Designing a minibinder for an archaeal Roadblock/LC7 family protein

The target is a Roadblock/LC7 family protein from Archaea, or possibly one domain of it: MAAKKIDLLDIVQKIINLDSKMRFAAIIDPKGNIREAIMKTGKTNLKSQKEEEHFCKQVAQRRAMRKEFDRSLGKVRYVHVEREKVSQMVVYAKRNIIYFTMEPEMPINTKIRLITKIKKLTAGL

The starting binder has this sequence: SEEEEVDRVVREVEEKVERIRAPRTVIRVPPEKSEALYELLMRRLQELAVDLERRFGPGGYQFSLSFLPGGVMRFNARKSEAAQ

Predicted starting complex, target first:
Amino acid sequence: MAAKKIDLLDIVQKIINLDSKMRFAAIIDPKGNIREAIMKTGKTNLKSQKEEEHFCKQVAQRRAMRKEFDRSLGKVRYVHVEREKVSQMVVYAKRNIIYFTMEPEMPINTKIRLITKIKKLTAGL
Amino acid sequence: SEEEEVDRVVREVEEKVERIRAPRTVIRVPPEKSEALYELLMRRLQELAVDLERRFGPGGYQFSLSFLPGGVMRFNARKSEAAQ
């Protein structure tokens, strides 16, 4: 039988809709190329498209660097960077990388709960 | 002008959404176009998504703009599942 088709737009839309304070969500392939990315309606871009593509390449590079320590430290569960203007998070799926951002004022407990939901939404990626 | 070109593209996207309810419209900014043209078009399409969501959101429609490599954007319209 044919493999089930994965709708990447549906997935990022569900991620964006998990909370009113979400800003941006992207699915990135192992080489750092954006496969799908949306900004929540009404939010403004903090990076140019060129800057975003460059940042996503760096996200893939950092995953590769972090894997070097998996034997000693175990696999990365998630990455969280708090900035003055945005909170950034990364979850590593099977093959792809899930990058998403939210408003810094989202409560930390809410940010952590989103990780579990996003891992479930992206389990087959 | 660039502004007139942007206005035309935005109008075409809006007409496609209202008339045909097309789920996806691809917008390509050629590589030789300026970053300023890309940014203006992006901002105007984001504004269109906000307006359409306000007008058609009660009917269960979602609107978004996808940011894809190589100067490609995709305007998305889809009927959403009831959320809860």

Every structure and outcome here is a model's prediction, and nobody has measured binding.

We begin with A49L/V50A/R74H/R78I, which scores below the parent sequence, our best design so far. On the binder's second helix, Leu49 settles against target Thr41 while the smaller Ala50 draws away from it. On the third strand, His74 and Ile78 give up the arginines' salt bridges to target Glu36 and Asp10, though Ile78 finds target Leu9. The lost charge pairs may matter, but we cannot separate the four edits.

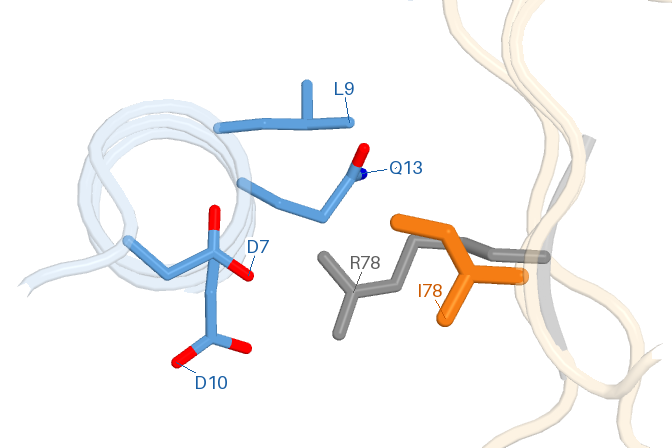
R78I beside target Asp7, Leu9, Asp10 and Gln13, with the old side chain gray, the new one orange and the target's residues blue. Each close-up shows one of several predicted models, with close polar atoms joined by dashes; the description keeps to bonds found in a majority of the models.

For Y38M, on the second helix, the predicted effect is negative. The binder's tyrosine rests against target Gln49, which methionine only grazes, and binder Glu53 loses its hydrogen bond to target Thr41. A thin, flexible side chain probably covers Gln49 less well than a broad ring.

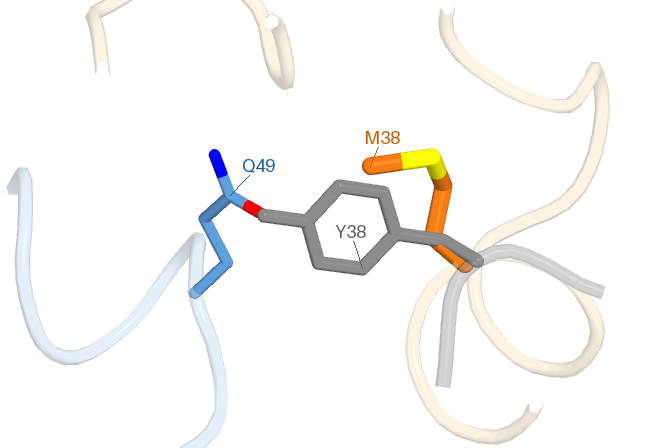
Y38M beside target Gln49.

Next comes E53Q/L65F/P69R/N76L, which scores below the parent sequence. Binder Gln53 has no lasting hold on target Thr41, Phe65 makes little contact, and Arg69 lies against target Asn33 where proline met Ile34. Leu76 adds packing on target Ile38, and hydrogen bonds appear elsewhere, but these gains apparently fail to compensate.

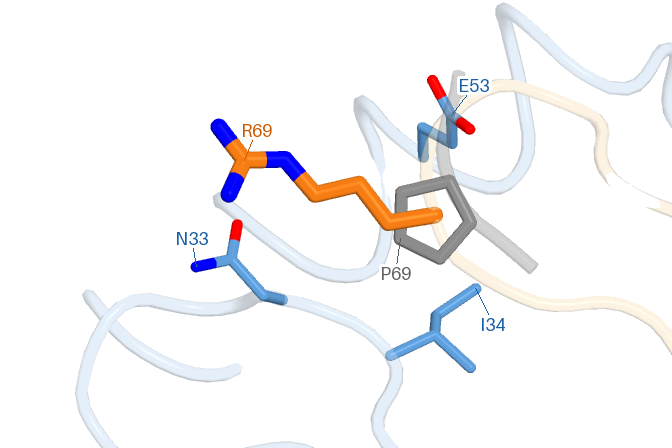
P69R with target Asn33, Ile34 and Glu53.

The predicted effect of R24D/L65Y/R74K/N76T is negative. Asp24, on the binder's first strand, loses the salt bridge to target Asp7, as we expect of like charges. Lys74 and Thr76 preserve their predecessors' contacts, and Tyr65 reaches target Phe24, Ala37 and Glu52. The binder also shifts, so that Tyr65 replaces Phe67 as the backbone partner of target Ala37 and binder Pro69 leaves target Ile34.

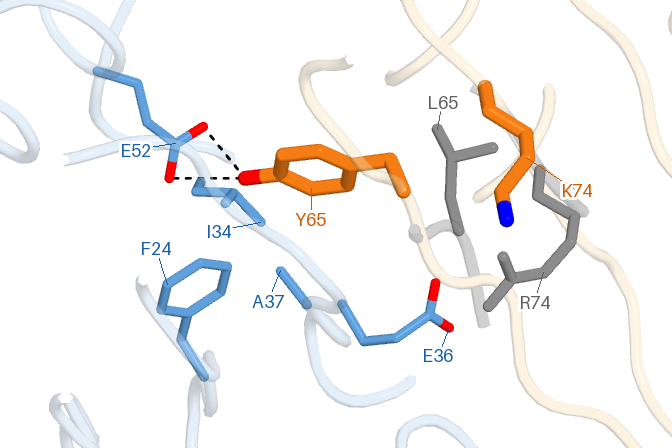
L65Y and R74K with target Phe24, Ile34, Glu36, Ala37 and Glu52, the old binder overlaid on the new pose.

With E35L, the candidate scores below the parent sequence. The glutamate, on the binder's second helix, brushes target Ser48 and Lys50, whereas leucine makes no consistent contact. The hydrogen bond from binder Glu53 to target Thr41 also goes. An acid near a lysine may help even without a firm salt bridge.

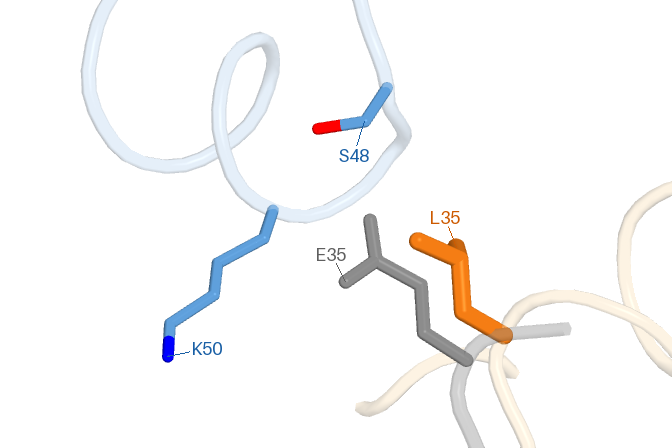
E35L near target Ser48 and Lys50.

F67W, on the second strand, has a negative predicted effect. Tryptophan keeps the backbone bond to target Ala37 and the contact with Met39, trading Ile38 for Phe24 and Asn45. Binder Glu35 and Glu39 gain hydrogen bonds, but Glu53 and Phe63 both lose theirs to target Thr41. Perhaps the larger ring changes how the binder sits.

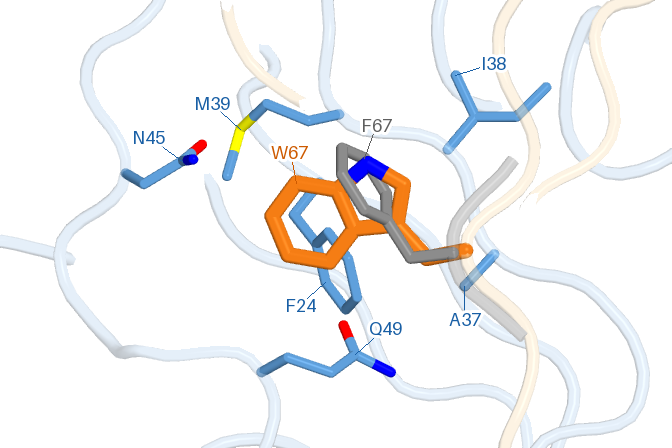
F67W among target Phe24, Ala37, Ile38, Met39, Asn45 and Gln49.

Y38R/V50A scores about level with the parent sequence, and we leave these edits behind as well. Binder Arg38 lies against target Gln49 as tyrosine does, suggesting that its long chain and flat tip can stand in for a ring. Ala50 loosens the contact with target Thr41, at no evident net cost.

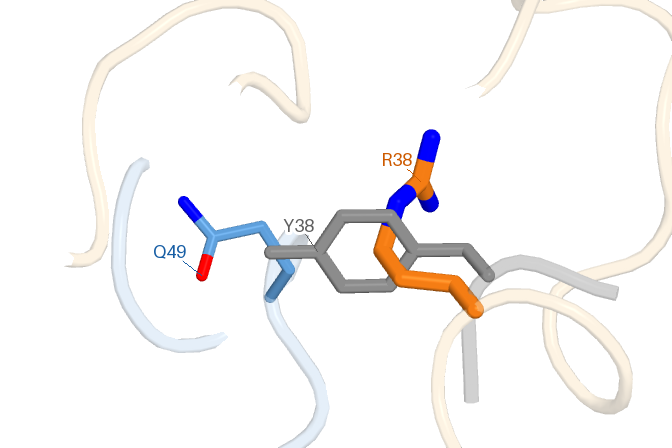
Y38R beside target Gln49.

For Y38E/N76G, the predicted effect is strongly negative. The model cannot place this binder reliably, so we have no new contacts to read. The edits replace the ring covering target Gln49 and remove the side chain touching target Leu9. Glycine also tends to destabilize a strand, so folding may suffer.

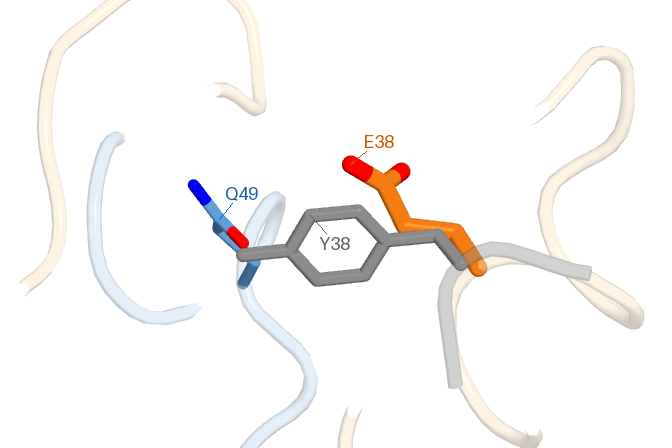
Y38E with target Gln49.

M42E/E53L/R74E/N76T scores far below the parent sequence. Its placement is again uncertain. The edits alter binder residues that meet target Asn45, Thr41, Glu36 and Leu9. Repulsion is one plausible cause, since binder Glu74 puts an acid where arginine pairs with target Glu36.

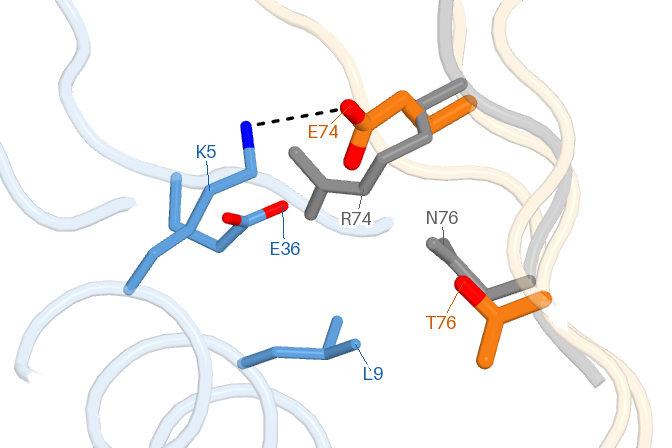
R74E and N76T with target Lys5, Leu9 and Glu36.

Now take F63L/S66T, whose predicted effect is strongly negative. No dependable complex emerges. In the parent sequence, these second-strand residues hydrogen-bond to target Thr41, through the backbone of Phe63, and to target Glu36, through Ser66. The new residues could in principle do the same, so the contacts leave this drop unexplained.

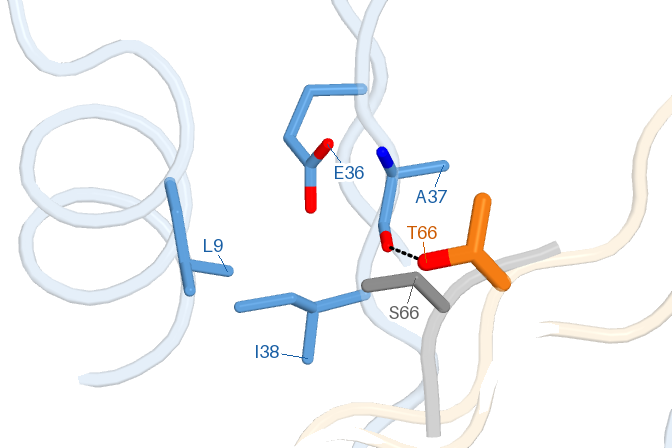
S66T with target Leu9, Glu36, Ala37 and Ile38.

The candidate M42L/E53Q scores below the parent sequence. Both edits loosen contacts from the second helix. Leucine, shorter than methionine, scarcely reaches target Asn45, and glutamine again fails to keep glutamate's hydrogen bond to target Thr41.

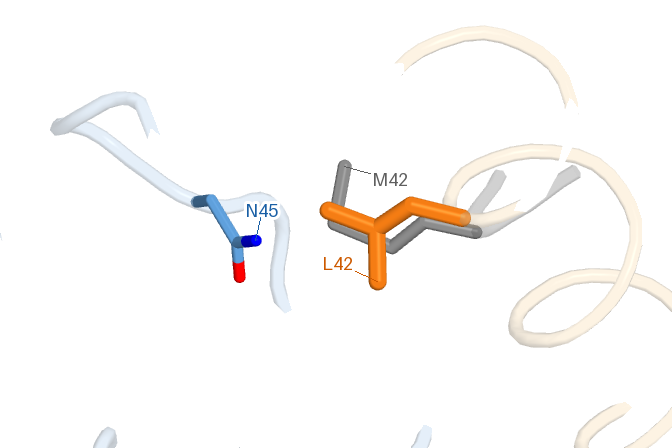
M42L beside target Asn45.

Q46N/F67P scores above the parent sequence and takes its place. On the second helix, Asn46 hydrogen-bonds to the backbone of target Gly42 and Lys43, a loop that glutamine only skims. Proline has no backbone NH, and binder position 67 loses its bond to target Ala37, though it still packs there. Binder Glu39 now engages target Asn45, Ser48 and Gln49. These gains seem to outweigh lost hydrogen bonds from binder Glu53 and Ser66, but neither edit can claim the credit alone.

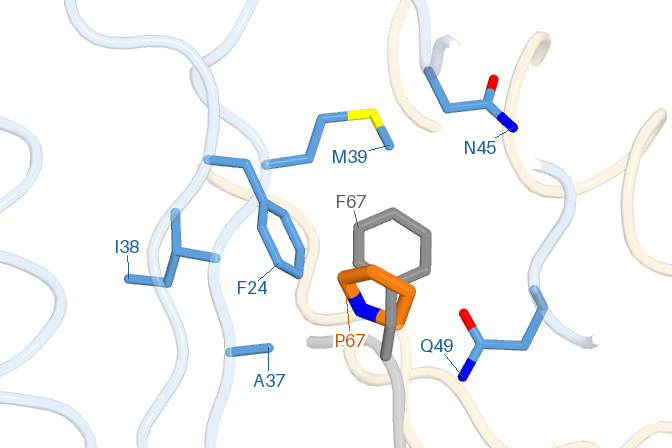
F67P among target Phe24, Ala37, Ile38, Met39, Asn45 and Gln49.

The predicted effect of S64N is positive, and we carry it forward. On the second strand, asparagine retains serine's hydrogen bond to target Gln13 and also packs against target Ile38, while binder Pro67 slips off target Ala37. A slightly larger polar side chain appears to fill this spot better while keeping its partner.

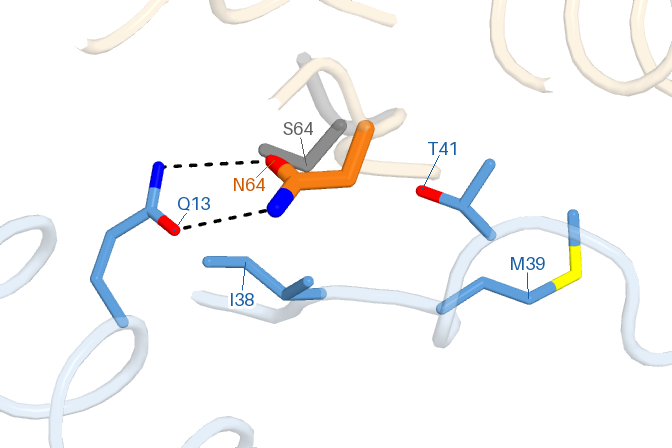
S64N with target Gln13, Ile38, Met39 and Thr41.

With E53L/L68Y, the candidate scores far below the parent sequence. Binder Leu53 largely withdraws from target Thr41. Tyr68, on the second strand, adds a hydrogen bond to target Glu36 but loses the backbone bond to target Gln49, and binder Glu39 comes away from target Ser48. Weaker contact with both target loop regions may be responsible.

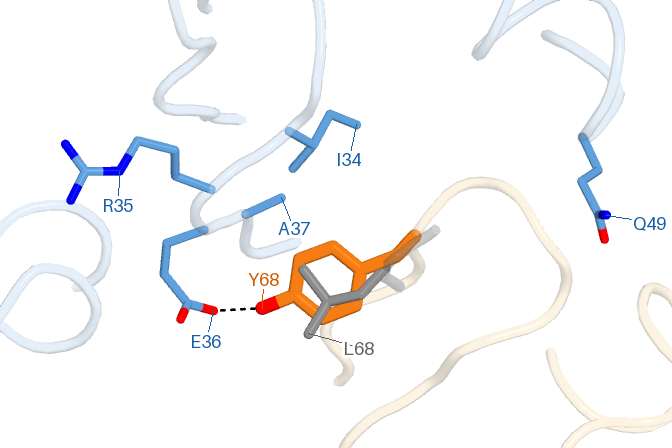
L68Y with target Ile34, Arg35, Glu36, Ala37 and Gln49.

L65A has a negative predicted effect. The backbone bond from binder position 65 to target Met39 survives, but binder Asn46 stops packing on Met39 and Leu68 leaves target Glu36, while hydrogen bonds form elsewhere. Alanine is small and a poor strand former, so it may support this part of the binder less well.

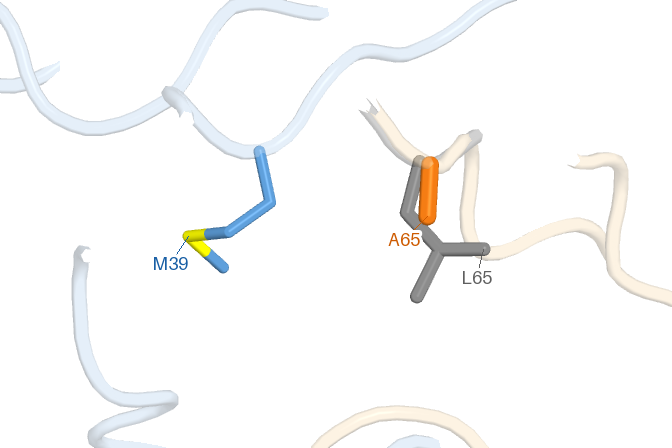
L65A beside target Met39.

I20A/M42F/L65V/R78F scores above the parent sequence, and we keep all four edits. Binder position 20, on the first helix, stays clear of the target. Phe42 spans target Met39 and Asn45, where methionine now meets only Met39. Val65, well suited to a strand, preserves the backbone bond to target Met39. Phe78 gives up the salt bridge to target Asp10 and covers Leu9 as well as Gln13. Binder Glu53 and Gln62 also gain hydrogen bonds, to target Thr41 and Gln13. Broader packing by the two rings is a plausible explanation, though neither is tested alone.

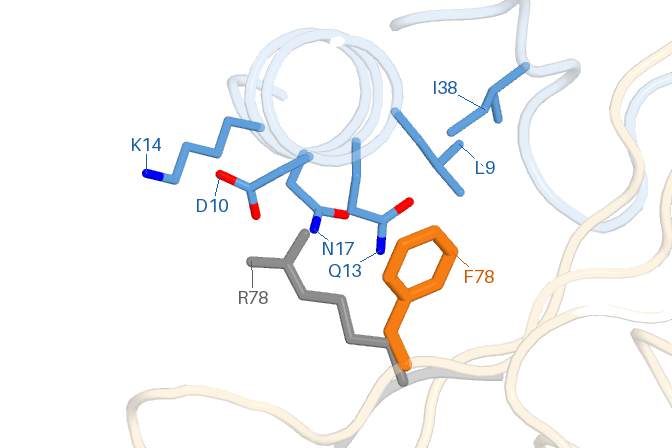
R78F with target Leu9, Asp10, Gln13, Lys14, Asn17 and Ile38.

For F42Y/L68Q, the predicted effect is strongly negative. Binder Tyr42 keeps target Asn45 but loses Met39, and Gln68 loses both leucine's packing on target Glu36 and its backbone bond to target Gln49. Binder Asn46 also releases the target loop, and Pro69 leaves target Ile34. Both edits add polarity, which may suit these packing positions poorly.

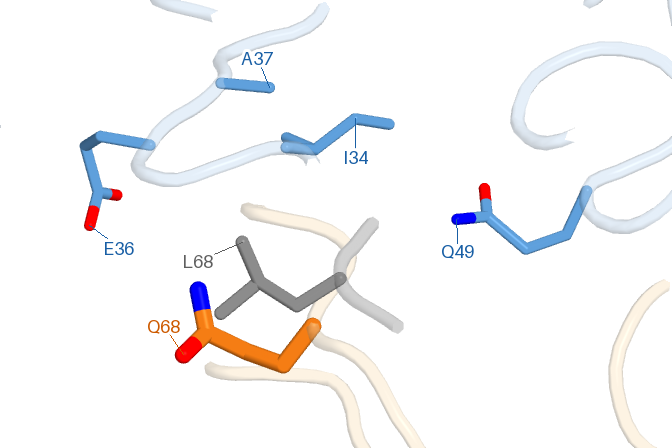
L68Q with target Ile34, Glu36, Ala37 and Gln49.

The best design therefore carries I20A/M42F/Q46N/S64N/L65V/F67P/R78F. It scores far above the start and has a confidently predicted interface. Here is its sequence: SEEEEVDRVVREVEEKVERARAPRTVIRVPPEKSEALYELLFRRLNELAVDLERRFGPGGYQFNVSPLPGGVMRFNAFKSEAAQ

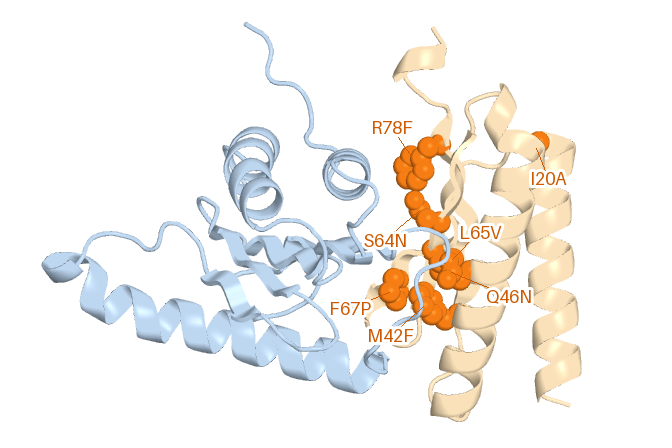
The final complex, with the target pale blue, the binder pale orange and the side chains that differ from the start as orange spheres.

So what does this target want? The predictions favor a binder strand running along target Glu36 to Met39. That strand has asparagine at 64 between target Gln13 and Ile38, valine or leucine at 65 pairing with Met39, proline at 67 against Phe24, and Leu68 and Pro69 meeting Glu36 and Ile34. On the neighboring strands, the favored design keeps Arg24 and Arg74 opposite target Asp7 and Glu36, and covers target Leu9 with Asn76 and Phe78.

On the second helix, the predictions favor a large, flat-ended side chain at 38 against target Gln49, phenylalanine at 42 across Met39 and Asn45, and asparagine at 46 for the loop backbone. Binder glutamates at 35, 39 and 53 serve target Lys50, Asn45 and Thr41, respectively.

They argue against Leu35, Met38, Ala65 and Trp67 in the binder, each tested alone. With less certainty, because the edits come in groups, they also discourage acids facing the target's acids, glycine at 76, the Leu63 and Thr66 pair, and replacing Glu53 or Leu68.